Interviewer: What is the target, and where does the binder sit?

Designer: It is a DUF1902 domain-containing protein from Streptomyces. The binder, a nanobody, covers a strand and a neighbouring helical surface. Structures and effects on binding all come from computation, with nothing measured.

Interviewer: The target sequence is MATTTYWTWIVECDEPGTGRRIASEGEVLAPLDATEQEIRQRLFPDLTAELQRRYGAGFQVEDLAPSCRFDRK

The starting nanobody, numbered sequentially along its chain, is DVQLVESGGGLVQPGGSLRLSCAASESYFDLGDAAWYRQGPGEQRELVAVILSSTFKIYADSVKGRFTISRDNAKNMVYLLMSNLRPEDTAVYYCNRDPGGPWGQGTQVTVSS

Predicted complex (target, then binder):
């Protein structure tokens, strides 16, 4: 049966303007059989918006060399 | 008119733990994120951690897995639990909501044998 569960996520990416790496983490609700692509599509707009709130506009998280890990809880 | 007071710093041996606290004016964190920054000797101030919600946090890669940010909105408190401390974590630590905002005095953390 298709149902939803929480997934833990970690996205490492370049910190805008500094050359350091940052790791963002959290949980997202998605189907048990979600692919990594589907989870990125749910997550990345929200992550981009939050990073832009802190660092200004002019990038998407896709431009920050992201490295992702997703695990079902 | 926001007041932020950092505390909990000190001298600790490598591998040790500390818990930093940030006390804020009533309602300060109700509407926004909370963050910790640090500035080491001769370094620029850098992001350490942000908490947006209990399920959305950002960490500098250098502290991921060792530090945990948390908050208690009922008390207007933000915390940074630091474990497995290393000499490179030596810095003055500051809390804030807005990276462009005013900075407090901070709390000194020194990791040395």
């Amino acid at each position: 049966m298709a149902t939803t569960t929480y997934w833990t996520w970690i996205v490492e990416c370049d910190e805008p303007g500094t050359g350091r790496r940052i790791a963002s983490e959290g949980e997202v609700l998605a189907p048990l059989d979600a692919t990594e692509q589907e989870i990125r599509q749910r997550l990345f707009p929200d992550l981009t918006a939050e990073l832009q709130r802190r660092y200004g506009a002019g990038f998407q998280v896709e431009d920050l060399a992201p490295s992702c890990r997703f695990d079902r809880k | 008119d926001v007041q932020l007071v950092e505390s909990g710093g000190g001298l600790v041996q490598p591998g040790g733990s500390l818990r930093l606290s940030c006390a804020a004016s009533e309602s300060y964190f109700d509407l926004g994120d909370a963050a910790w920054y640090r500035q080491g000797p001769g370094e620029q101030r850098e992001l350490v951690a942000v908490i947006l919600s209990s399920t959305f946090k950002i960490y500098a890669d250098s502290v991921k897995g060792r530090f945990t940010i948390s908050r208690d909105n009922a008390k207007n408190m933000v915390y940074l639990l630091m474990s497995n401390l290393r000499p490179e974590d030596t810095a003055v630590y500051y809390c804030n909501r807005d990276p462009g905002g005013p900075w407090g005095q901070g709390t000194q953390v020194t990791v040395s044998s």

How do they meet?

Designer: In the model, the binder's CDR2 region pairs backbone to backbone with the target strand running through Arg21, Ala23 and Glu25. Other binder side chains face Glu50 and Arg54 on the target's helix. Each mutant is compared with the parent sequence, meaning the best design so far.

Interviewer: The binder's Leu52, in CDR2, rests against target Glu50. Before I put L52D on the order sheet, does it hurt predicted binding?

Designer: Yes, badly. No reliable complex emerges. Aspartate would put a negative charge beside Glu50 and remove hydrophobic surface, and either could contribute.

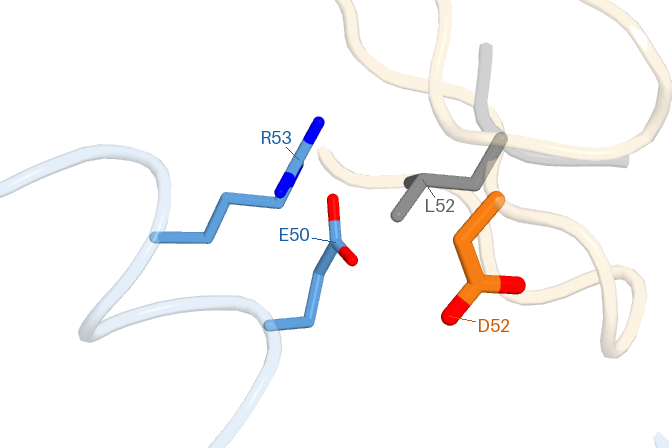
L52D near target Glu50 and Arg53, with the old side chain gray, the new one orange and target residues blue. Here and below, any dashes link polar atoms that lie close in one sampled model; the text follows the consensus of the predictions, so the two can differ.

Interviewer: Phe56, in the binder's CDR2, lies against target Trp9, Leu47 and Glu50. Does F56L gain or lose predicted affinity?

Designer: It loses affinity, and its placement becomes uncertain. Leucine is still hydrophobic, so its shape may be a poorer match for this patch.

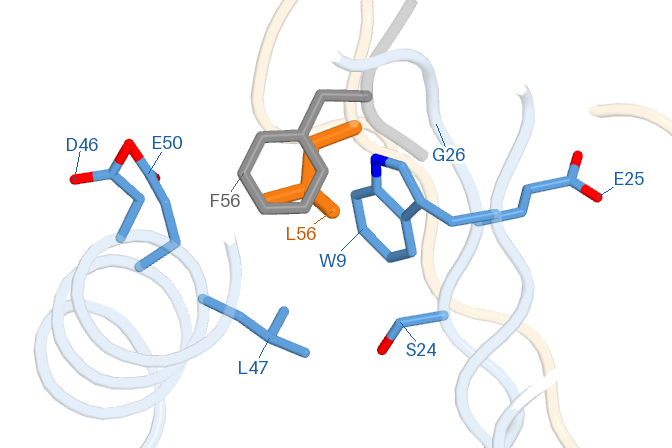
F56L with target Trp9, Leu47 and Glu50.

Interviewer: The binder's Val50, also in CDR2, touches target Arg54. Does V50Y tend to improve or spoil binding?

Designer: It is predicted to spoil it severely, leaving no dependable pose. A tyrosine ring probably needs more room than there is beside Arg54.

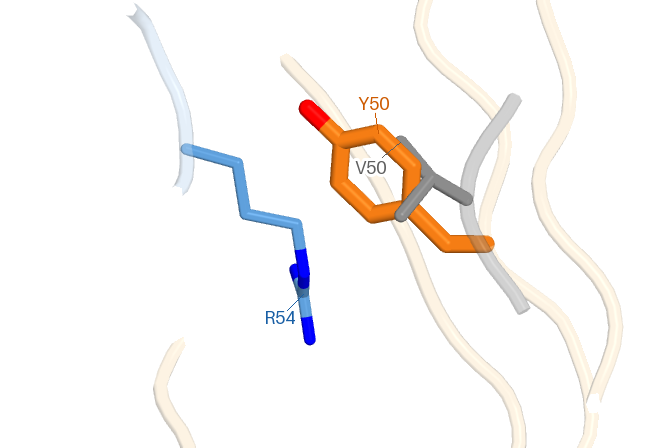
V50Y beside target Arg54.

Interviewer: Asp33, in the binder's CDR1, forms a salt bridge with that same arginine. Does D33N cost us anything?

Designer: Yes, a great deal of predicted binding, and the docking is unresolved. Asparagine is about the same size but neutral, which suggests that the charge matters.

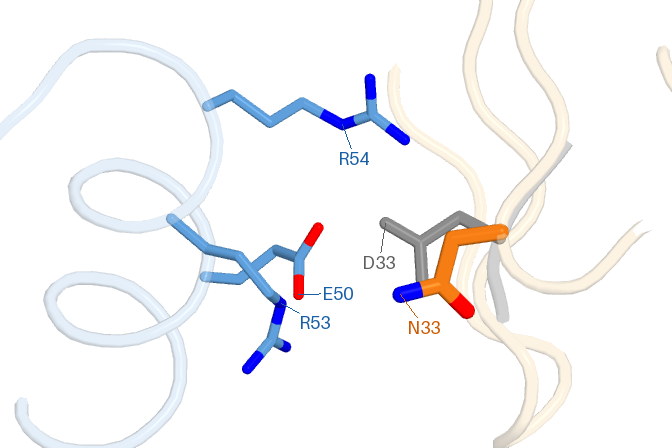
D33N laid onto the parent's pose, with target Glu50, Arg53 and Arg54.

Interviewer: The binder's Lys57, in CDR2, makes a backbone hydrogen bond with target Glu25. What is the predicted effect of K57G?

Designer: Negative, and strongly so, with no trustworthy pose. Glycine can make that bond too, but its flexibility may loosen the strand, and a positive charge near Glu25 is gone.

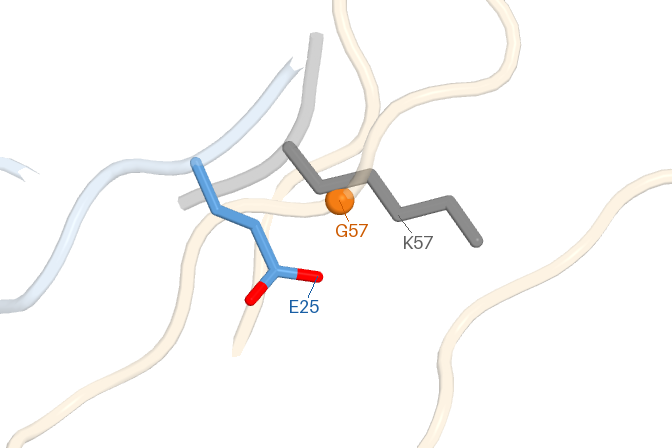
K57G laid onto the parent's pose, with target Glu25.

Interviewer: Back to the binder's Val50, against target Arg54. Could V50T boost binding?

Designer: No, predicted binding falls, though less than with tyrosine, and the pose is doubtful. Threonine swaps one methyl for a hydroxyl, so the spot seems to want something both small and nonpolar.

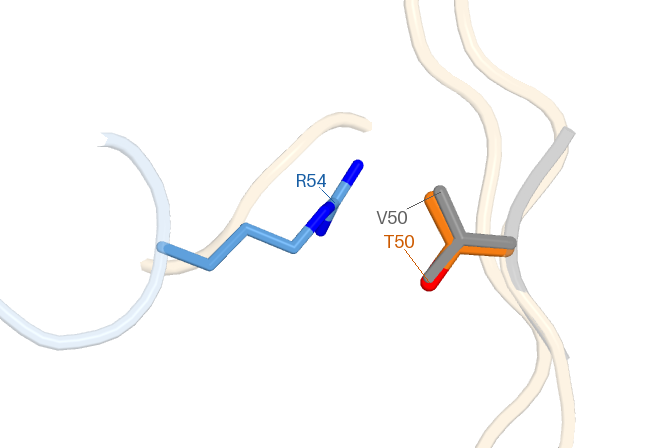
V50T laid onto the parent's pose, with target Arg54.

Interviewer: The binder's Ala35, in CDR1, only grazes target Arg54. Would A35K hurt binding?

Designer: Yes, predicted binding suffers heavily, and no clear complex forms. A long, positive lysine would plausibly crowd and repel the arginine.

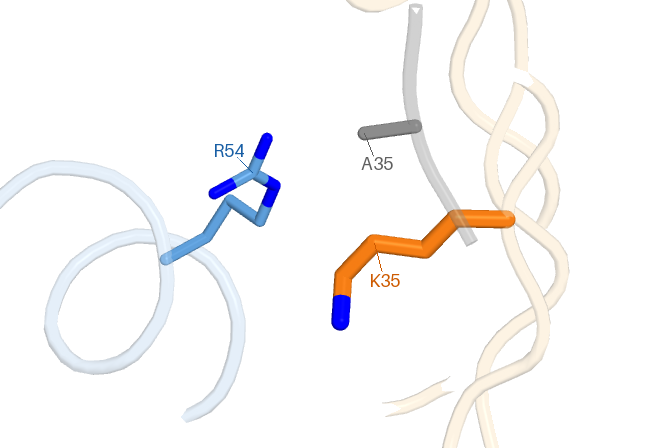
A35K beside target Arg54.

Interviewer: With the binder's Leu52 leaning on target Glu50, does L52P gain or lose affinity?

Designer: It loses much of its predicted affinity, and the pose is unsettled. Proline offers less reach than leucine and may distort the start of the CDR2 loop.

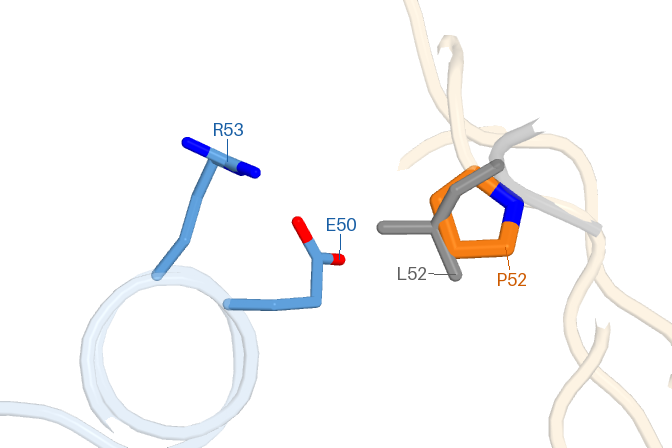
L52P laid onto the parent's pose, with target Glu50 and Arg53.

Interviewer: Tyr59, in the binder's CDR2, bonds through its backbone to target Ala23 and lies against Glu25. Does Y59G improve or spoil binding?

Designer: It spoils it considerably in the prediction, which gives no firm placement. Losing the ring probably costs both packing and support for the paired strand.

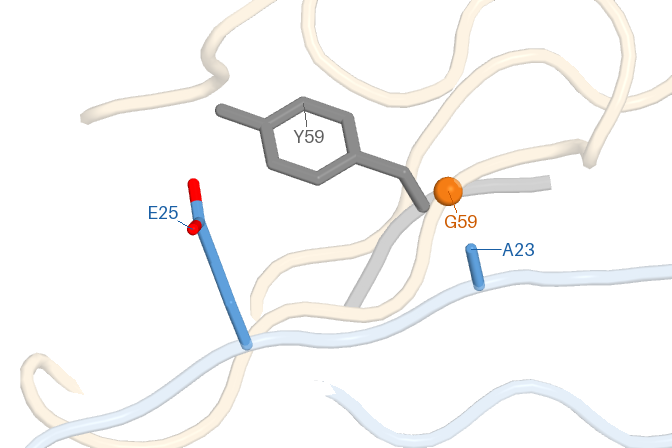
Y59G with target Ala23 and Glu25.

Interviewer: The binder's Lys57 holds target Glu25 through the backbone. Does K57R cost us anything?

Designer: No, it gains predicted binding. Arg57 keeps the backbone bond and adds packing and a salt bridge with Glu25, while binder Phe56 picks up target Leu43. Arginine's broad charged tip probably reaches the carboxylate more readily. This mutant becomes the parent sequence.

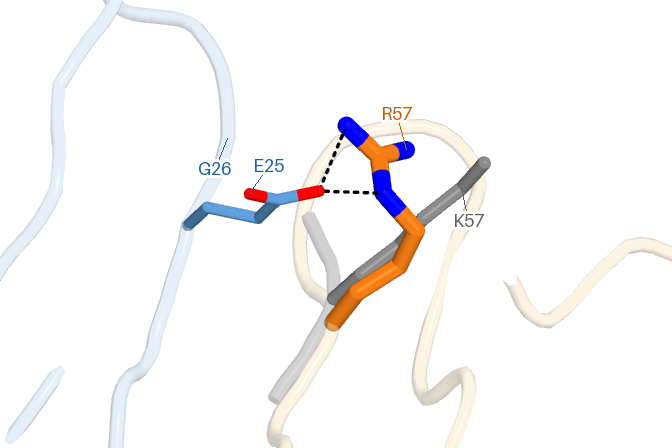
K57R with target Glu25 and Gly26.

Interviewer: Ile58, in the binder's CDR2, sits against target Ile22. What is the effect of I58L?

Designer: Sharply negative, by prediction, with no convincing pose. Isoleucine branches next to the backbone and favors strands, so moving the branch outward may upset both pairing and fit.

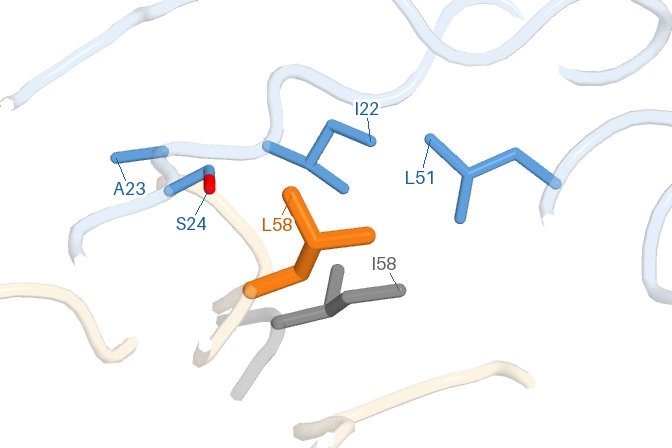
I58L with target Ile22, Ala23, Ser24 and Leu51.

Interviewer: The binder's Phe56 now touches target Trp9, Leu43, Asp46, Leu47 and Glu50. Could F56L boost binding in this parent?

Designer: No, predicted binding drops steeply. Leu56 keeps Trp9, Leu47 and Glu50 but loses Leu43 and Asp46. It seems to give up the ring's reach without a better fit in return.

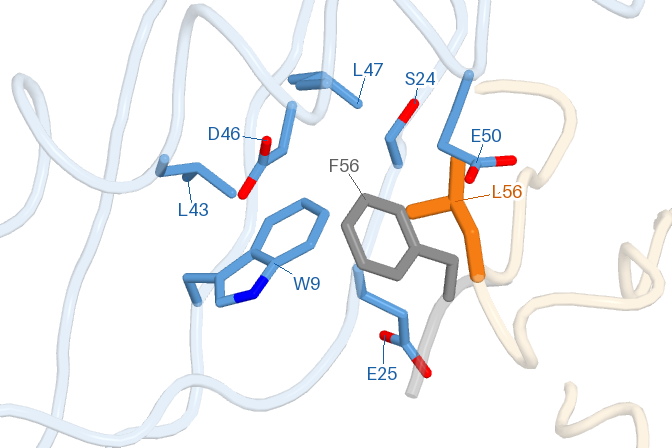
F56L with target Trp9, Leu43, Asp46, Leu47 and Glu50.

Interviewer: Take the binder's Leu52 against target Glu50 again. Before I order L52W, does it hurt binding?

Designer: Yes, the predicted loss is large, and the binder finds no definite position. Tryptophan may simply be too bulky next to the helix.

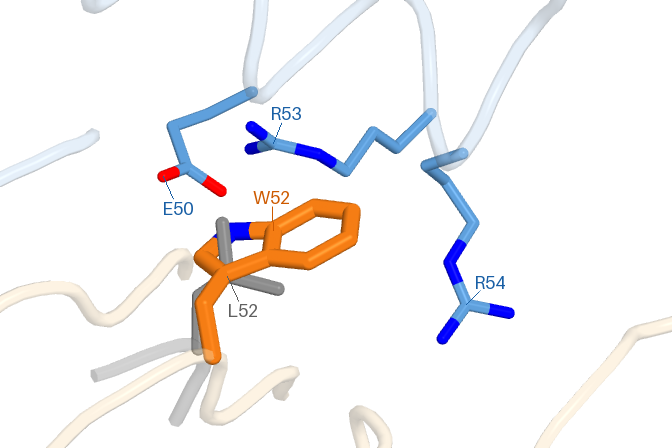
L52W with target Glu50, Arg53 and Arg54.

Interviewer: The binder's Phe56 still spans target Trp9, Leu43, Asp46, Leu47 and Glu50. Does F56I gain or lose affinity?

Designer: It gains predicted affinity. Yet Ile56 packs only against Trp9 and Glu50, and binder Leu52 loses its packing with Glu50, so the contacts don't explain the gain. Isoleucine's preference for strands might help where leucine does not. The parent sequence now carries K57R and F56I.

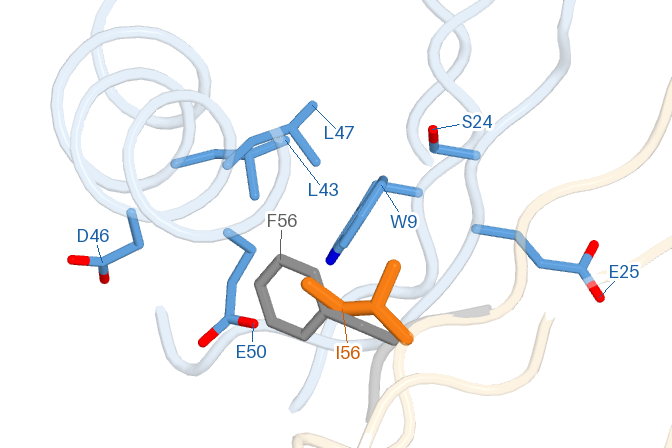
F56I with target Trp9, Leu43, Asp46, Leu47 and Glu50.

Interviewer: In this parent, the binder's Ile58 still meets target Ile22. Does I58L improve or spoil binding here?

Designer: It is predicted to spoil it greatly again. Leu58 does touch Ile22, so the contact alone doesn't account for the loss. Branching near the backbone remains a plausible requirement.

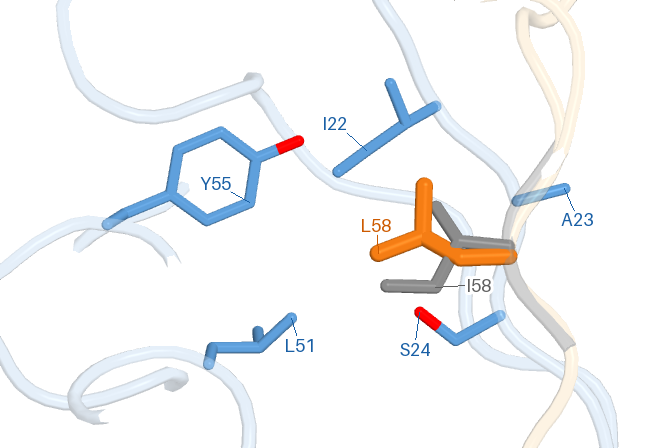
I58L with target Ile22, Leu51 and Tyr55.

Interviewer: Gly32, in the binder's CDR1, has no lasting contact with the target. Does G32I cost us anything?

Designer: Yes, much of the predicted binding. Ile32 makes no lasting contact either, but target Arg54 loses its salt bridge with binder Asp33 and its hydrogen bond with the backbone of binder Arg97, in CDR3. Glycine probably permits a loop shape that keeps those partners in place.

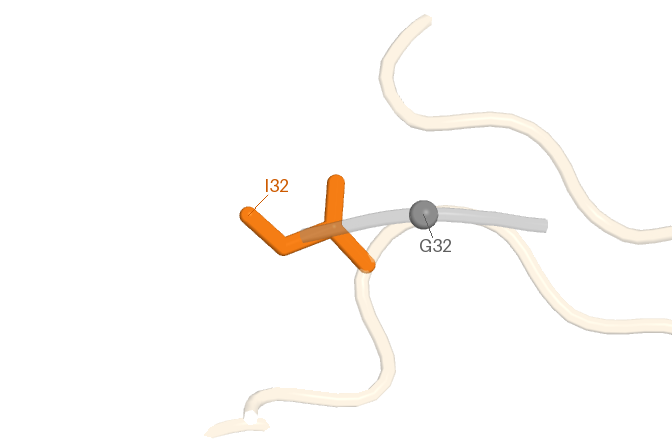
G32I, with no target residue close enough to be drawn.

Interviewer: The binder's Leu52 now just brushes target Glu50, Arg53 and Arg54. What is the effect of L52F?

Designer: Very negative in the prediction. Phe52 packs against Glu50 and Arg54, and binder Ile58 gains target Ser24, but binder Lys64 loses packing with target Glu12. The ring may shift the binder, so added contact need not mean a better fit.

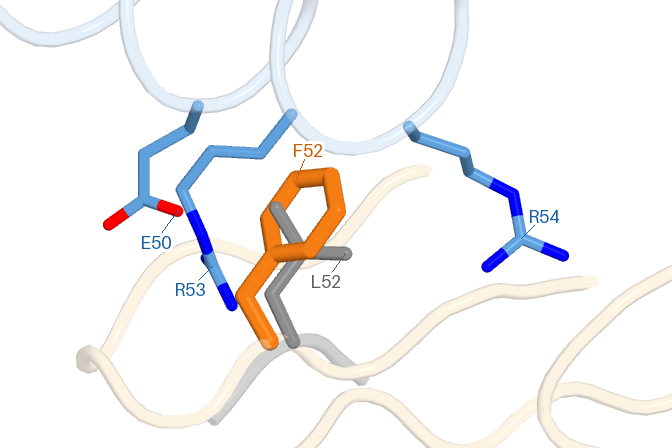
L52F with target Glu50, Arg53 and Arg54.

Interviewer: The binder's Arg57 engages target Glu25 by backbone bond, packing and salt bridge. Could R57E boost binding?

Designer: No, predicted binding falls a long way, and no credible pose remains. Two glutamates would face each other, and their likely repulsion fits the preference for a positive residue here.

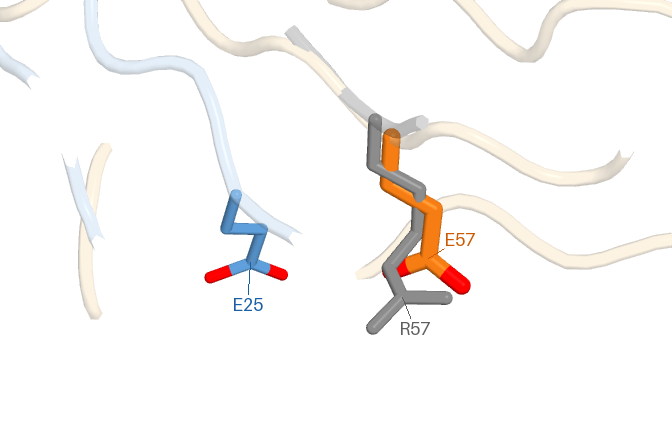
R57E laid onto the parent's pose, with target Glu25.

Interviewer: Which design comes out best overall?

Designer: The one carrying F56I and K57R. Its predicted binding is far better than the starting nanobody's, although confidence in the modelled interface is only moderate. Its sequence is DVQLVESGGGLVQPGGSLRLSCAASESYFDLGDAAWYRQGPGEQRELVAVILSSTIRIYADSVKGRFTISRDNAKNMVYLLMSNLRPEDTAVYYCNRDPGGPWGQGTQVTVSS

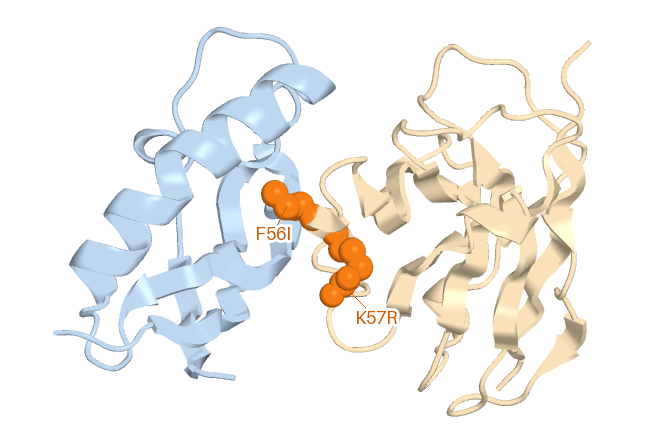
The final complex, with the target pale blue, the binder pale orange and the changed side chains as orange spheres.

Interviewer: So what does this target want from a binder?

Designer: Along the target's strand, the predictions favor backbone pairing supported by suitable side chains. On the binder, that means isoleucine at 56 against target Trp9, arginine at 57 for Glu25, isoleucine at 58 against Ile22, and tyrosine at 59 beside Glu25. Binder Glu46 and Lys64 also form modelled salt bridges with target Arg20 and Glu12, though no mutant tests them.

At the helix, they favor a close fit around target Arg54. That takes a negative Asp33, which in the final model also reaches target Arg53, a small nonpolar Val50, and a compact Ala35, with Gly32 and Leu52 left as they are.

They disfavor glycine at binder position 57 or 59, leucine at 56 or 58, aromatic bulk at 50 or 52, proline at 52, and any charge that matches the target residue opposite.